The target is an Asp23/Gls24 family envelope stress response protein from Microbacterium.

Target sequence: MSTPLTSTGLSPIVRGVAGVTDAYSPRPALTQVADMATAALRGAAVPPPEVVVETAGDVVSVSTRIAVDRAASAADVARGVADALLDQLPDGATVSVDVGRIS

Starting nanobody, numbered sequentially along the chain: EVQLAESGGGLVEPGGSLRLSCAASGRTYSIESMGWGRQAPGKQRELVATISSDGSAKYVDSVKGRFTISRDNAKNTVYLQMNSLKPEDTAVYYCNARLPLRPNIYRKSWGQGTQVTVSS

Structure prediction before any mutation:
Amino acid sequence: MSTPLTSTGLSPIVRGVAGVTDAYSPRPALTQVADMATAALRGAAVPPPEVVVETAGDVVSVSTRIAVDRAASAADVARGVADALLDQLPDGATVSVDVGRIS
Amino acid sequence: EVQLAESGGGLVEPGGSLRLSCAASGRTYSIESMGWGRQAPGKQRELVATISSDGSAKYVDSVKGRFTISRDNAKNTVYLQMNSLKPEDTAVYYCNARLPLRPNIYRKSWGQGTQVTVSS
């Protein structure tokens, strides 16, 4: 019943929000290329994380990038994603939701 | 910078009703939505109901038709009317408020909680 505070545990929550058509890594493109190259050298297929969880001291920060249905309000969908993620996170956590695509 | 005060919890028999209140104080002009979550013993906190500043409400499926969230904008207060209560509704109920920190960056403030116990 617990949701792990990891990309794998949080990604289904993001994708389950009404109006989200896709989720993809909030990380810079260069970082994603480096991670994929490292995985390929080891023979592993490790996709870039769609949800990044960072902890600095006691502060948990979660970020994601989403694609939004063209019939939906991007702002409302982004707020819905933020609500869904914040509900899983400890008090004082922050959530960043970037809308990278409307499709 | 936003403080939330819950009240109205208590002990009630199955089928009974309770009305929870949550008053917000501090920098209330920045609140985008308010709502309620609950945490039963041994379980993770779950969303119960949310209401945005325009009065739009959303509910988790397990409470639809039984619980109603409403708000009094003049008092910065939200209410949760809980009808047809069941033992599985037993939990600490926490008020929350979602605040934007910057564009696309959000945080929730949570209250201290009020206990609701449904027992025969």

All structures and binding effects here are a model's predictions, presumably reasonable guesses but not measurements.

The first mutant has proline in place of Leu101 and phenylalanine in place of Ile105, both in CDR3, and is disfavored by the calculation. In the parent, these residues rest against Thr94 and Ser96 on a target strand, whereas the mutant cannot be docked with confidence. Proline may distort the loop, or the ring may be too bulky; the two effects cannot be separated.

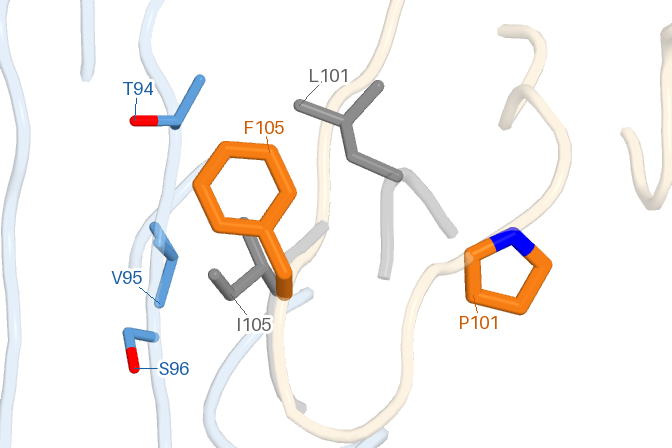
Substitutions Leu101Pro and Ile105Phe near target Thr94, Val95 and Ser96, with old side chains gray, new ones orange and target residues blue. Here and below, any dashes link polar atoms that lie close in one sampled model; the text goes by what most predictions agree on, which may be fewer bonds.

Glutamate in place of Tyr106 in CDR3 is predicted to diminish binding. The tyrosine lies against Arg79 and Ala82 of the target helix, while its backbone hydrogen-bonds to that of Val95 in the strand. With glutamate, no reliable complex emerges. A negative charge might seem suited to the arginine, but it probably cannot replace the ring's broad packing surface.

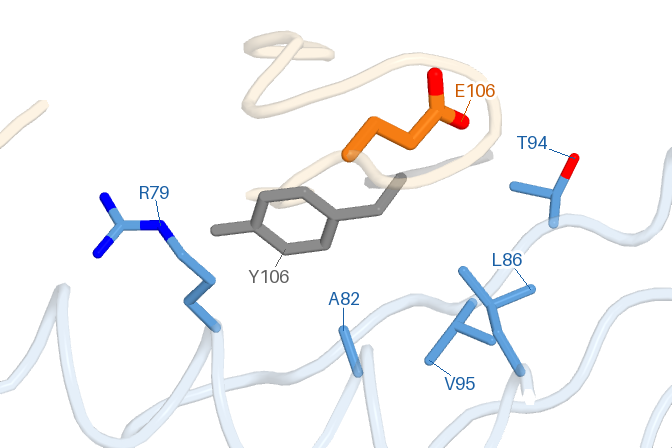
Tyr106Glu with target Arg79, Ala82, Leu86, Thr94 and Val95.

With histidine in place of Glu32 in CDR1 and isoleucine in place of Leu101, predicted binding is improved. Histidine gives up a salt bridge to target Arg79 but still packs there and adds a hydrogen bond to target Asp83, while Ile101 only grazes target Thr94. Binder Arg98 loses its close approach to the like-charged Arg79 and gains a salt bridge to target Asp87. Better charge pairing may explain the gain, though neither substitution is tested alone. This mutant becomes the parent.

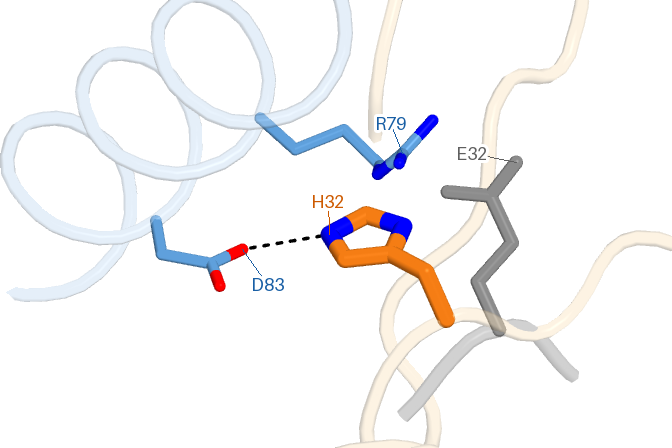
Glu32His beside target Arg79 and Asp83.

Arginine in place of Ser33 in CDR1, together with asparagine in place of Arg98 in CDR3, is expected to enhance affinity. Ser33 hardly reached the target, whereas Arg33 lies against Asp83 and forms a salt bridge with Asp87. Asn98 gives up the old arginine's salt bridges to both aspartates, but hydrogen-bonds to Asp83 and packs against target Leu86. The positive charge in effect moves to CDR1, where it may meet the acidic helix more comfortably. Both substitutions are carried forward.

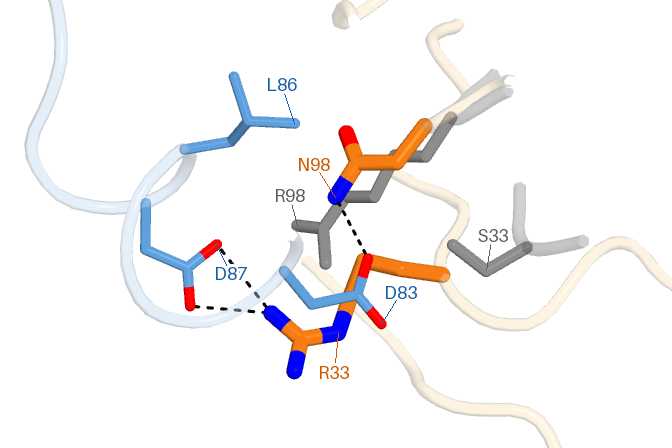
Arg98Asn and Ser33Arg facing target Asp83, Leu86 and Asp87.

Next comes threonine in place of Ser52 in CDR2, and predicted binding is reduced. Neither residue makes lasting contact with the target, and framework Trp110 even gains a hydrogen bond to target Asp91. The contacts do not explain the loss, and serine stays.

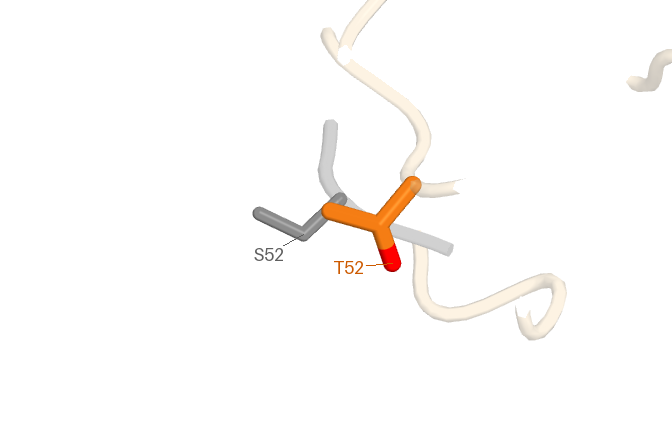
Ser52Thr, with no target residue near enough to be drawn.

Valine in place of Asn104 in CDR3 is strongly disfavored by the calculation. The backbone hydrogen bond to target Val97 survives, and binder Arg107 and Lys108 even add contacts, so no lost interaction accounts for the drop. One possibility is that the loop needs a backbone shape that asparagine adopts easily and a β-branched residue resists.

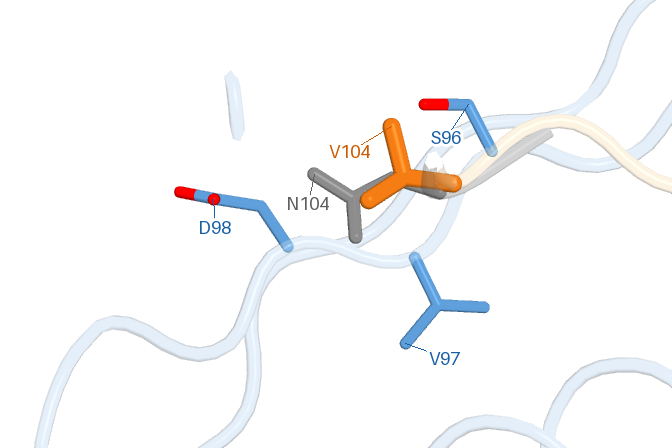
Asn104Val beside target Ser96, Val97 and Asp98.

Glycine in place of His32 is predicted to boost binding. The histidine's packing on target Arg79 gives way to faint contact with Arg79 and Asp83, but neighboring Arg33 gains a backbone hydrogen bond to Asp83. Binder Arg107 also settles against target Gly92, and Trp110 hydrogen-bonds to target Asp91. Removing the side chain may let CDR1 sit closer to the helix. The parent now carries Gly32.

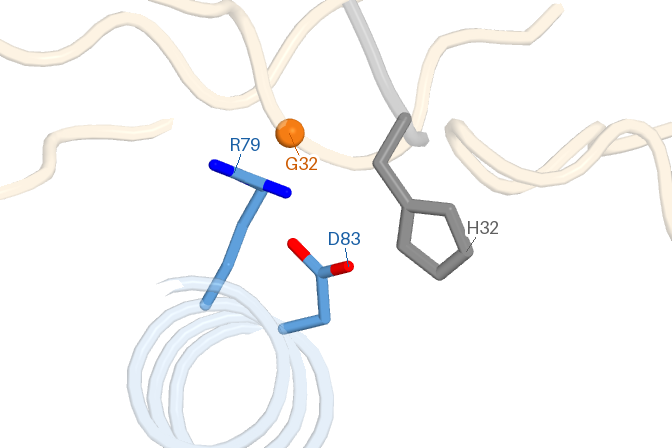
His32Gly near target Arg79 and Asp83.

Alanine in place of Lys108 in CDR3 leaves predicted binding essentially unchanged. The lysine only brushes target Leu86, Asp87 and residues Asp91 to Ala93, and alanine keeps light contact with Leu86 and Ala93. Being near two aspartates without pairing with them apparently contributes little. The parent is retained.

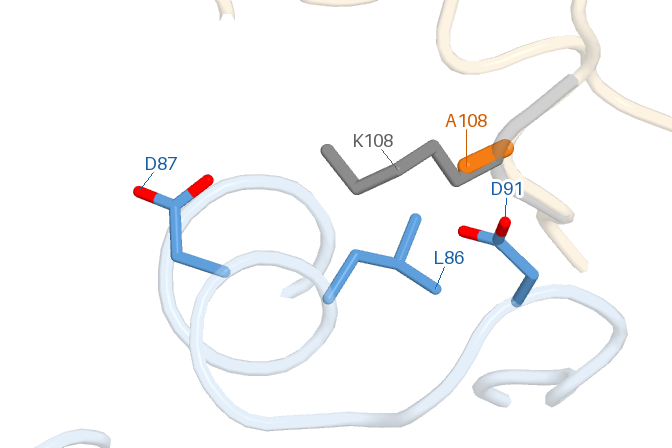
Lys108Ala with target Leu86, Asp87 and Asp91.

A mutant with histidine in place of Gly32 and glycine in place of Asn104 is expected to reduce affinity. Gly104 keeps the backbone bond to target Val97. Histidine packs on target Arg79 again, but the contacts of Arg33, Arg107 and Trp110 that arrived with Gly32 disappear. This points toward position 32, although the pair cannot establish it.

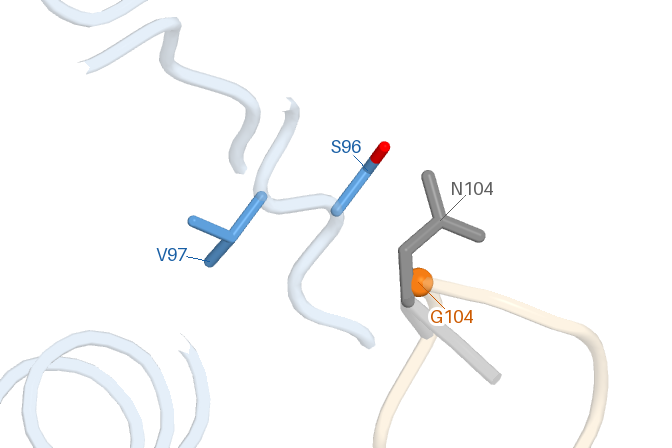
Asn104Gly beside target Ser96 and Val97.

When aspartate in place of Tyr29 in CDR1 accompanies glycine in place of Asn104, predicted binding is about the same. Position 29 has no stable target contact with either residue, and the backbone bond to target Val97 persists. Tolerance of glycine at 104, unlike valine, fits the idea that backbone shape matters there. Neither substitution is kept.

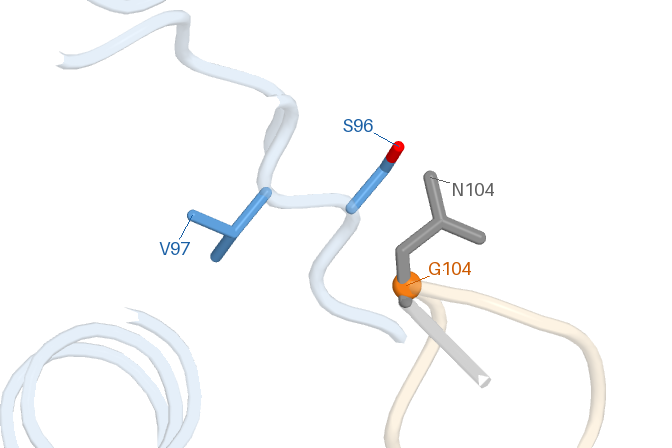
Asn104Gly with target Ser96 and Val97.

The calculation is indifferent to aspartate in place of Ser53 in CDR2. Serine just reaches target Arg79, while aspartate forms a salt bridge with it but also comes near target Asp76. Attraction and repulsion plausibly cancel, which shows why a new charge must be judged against all its neighbors. Ser53 remains.

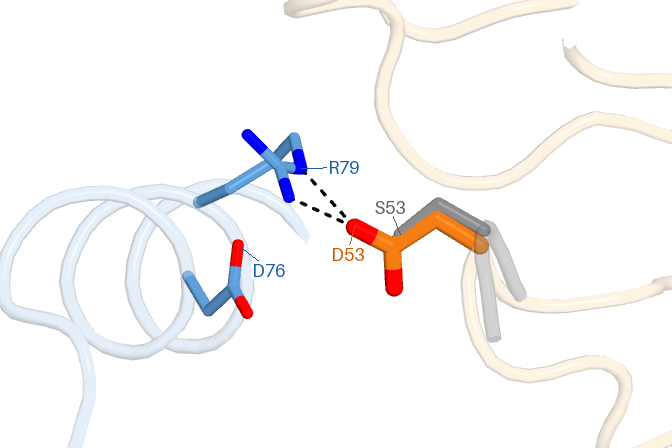
Ser53Asp near target Asp76 and Arg79.

Combining aspartate in place of Tyr29 with histidine in place of Gly32 has little effect on predicted binding. Asp29 stays off the interface, and His32 packs on target Arg79. Arg33 again loses its backbone bond to target Asp83, and Arg107 its packing on target Gly92, but framework Leu47 now contacts target Asp87. That may compensate, and glycine's advantage evidently depends on context. The parent stands.

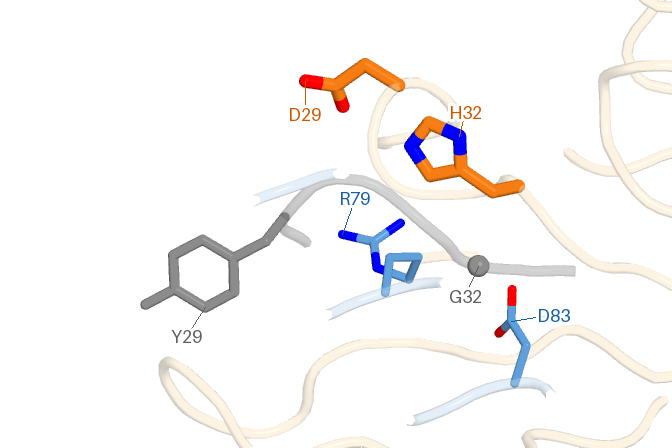
Gly32His and Tyr29Asp, with target Arg79 and Asp83.

Glutamate in place of Ser53, paired with phenylalanine in place of Asn98, is predicted to diminish binding sharply. Glu53 makes a salt bridge to target Arg79. Phe98 packs against target Asp83, Leu86 and Asp87, but cannot supply the asparagine's hydrogen bond, and Arg33 loses both its packing and its backbone bond to Asp83. A nonpolar ring crowding two carboxylates is the likelier cause, given that aspartate was tolerated at 53.

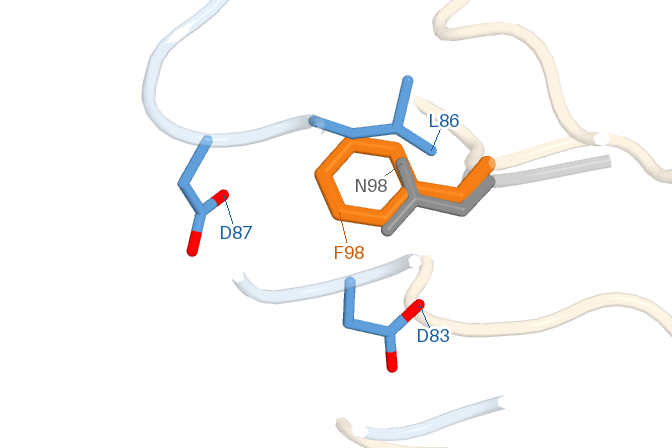
Asn98Phe against target Asp83, Leu86 and Asp87.

With tryptophan in place of Ile31 in CDR1 and phenylalanine in place of Asn98, predicted binding is greatly reduced. Tryptophan, like isoleucine, scarcely meets target Arg79. Phe98 again trades the hydrogen bond for packing, while Arg33 loses its packing on target Asp83, Tyr106 on Arg79 and Arg107 on Gly92. Two large losses sharing Phe98 implicate the ring, although it is never tested alone.

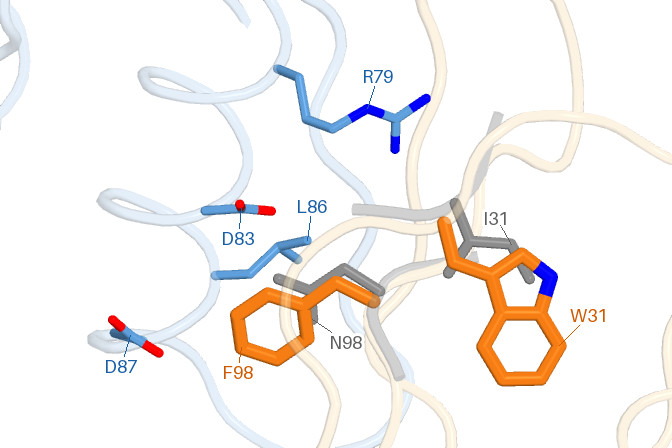
Asn98Phe and Ile31Trp with target Arg79, Asp83, Leu86 and Asp87.

Tyrosine in place of Ser30 in CDR1, with leucine in place of Arg107 in CDR3, is disfavored by the calculation. Tyr30 packs on target Arg79, which serine only skimmed. Arg107 spanned target Gly92 and Thr94, whereas leucine packs only on Gly92. The shorter reach may cost more than the ring adds, but either substitution could be responsible.

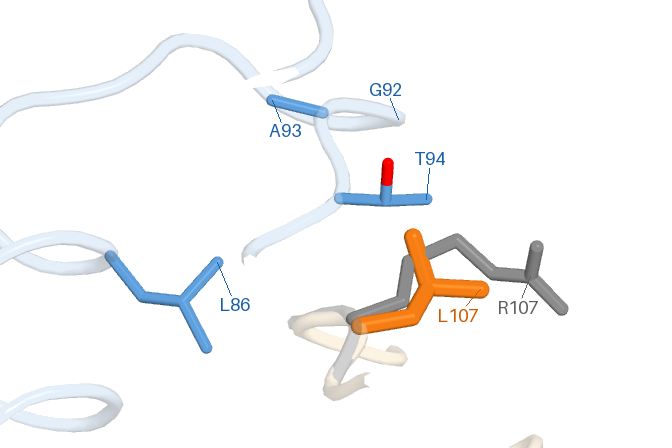
Arg107Leu with target Leu86, Gly92, Ala93 and Thr94.

Glycine in place of Ser30 is expected to leave affinity much as it is. Both residues make only marginal contact with target Arg79, so the hydroxyl seems dispensable. The parent is kept.

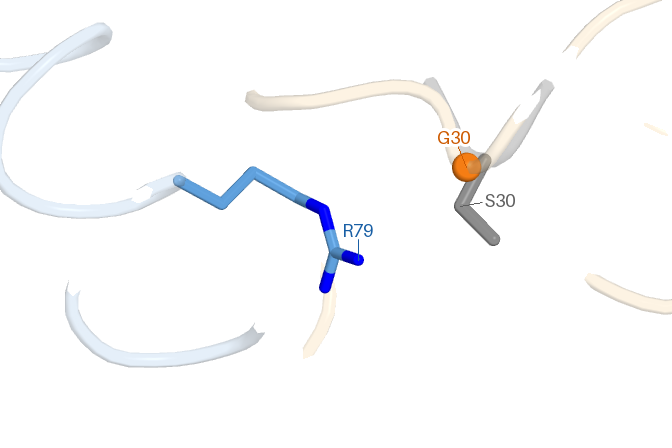
Ser30Gly near target Arg79.

The best design overall carries Gly32, Arg33, Asn98 and Ile101. It is strongly favored over the starting nanobody by the calculation, although its modelled interface is only moderately confident.

Final sequence: EVQLAESGGGLVEPGGSLRLSCAASGRTYSIGRMGWGRQAPGKQRELVATISSDGSAKYVDSVKGRFTISRDNAKNTVYLQMNSLKPEDTAVYYCNANLPIRPNIYRKSWGQGTQVTVSS

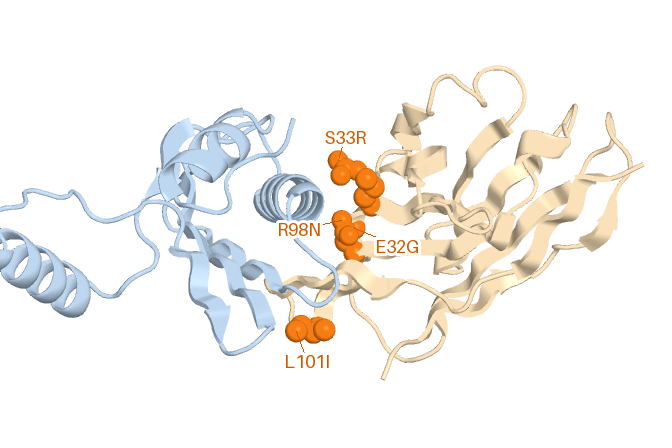
The whole final complex, with the target pale blue, the binder pale orange and side chains that differ from the start as orange spheres.

For this target, the predictions favor a binder that grips both the helix and the adjacent strand. Along the strand, CDR3 supplies backbone hydrogen bonds from Asn104 to target Val97 and from Tyr106 to target Val95, while Ile105 packs on Ser96 and Arg107 spans Gly92 and Thr94. Position 106 appears to need its ring against target Arg79 and Ala82. The helix's acidic Asp83 and Asp87 are best served by arginine at binder position 33 together with a small polar asparagine at 98, which also contacts target Leu86. Glycine at 32 helps in some backgrounds, and framework Arg45 and Trp110 engage target Asp91.

The predictions argue against glutamate at 106, valine at 104, threonine at 52 and, from paired substitutions, phenylalanine at 98 and the combinations of Pro101 with Phe105 and Tyr30 with Leu107. Added charge or bulk aimed at target Arg79 brings no predicted gain in these mutants, so the favored course is to preserve the strand pairing and give the helix's aspartates polar partners without crowding them.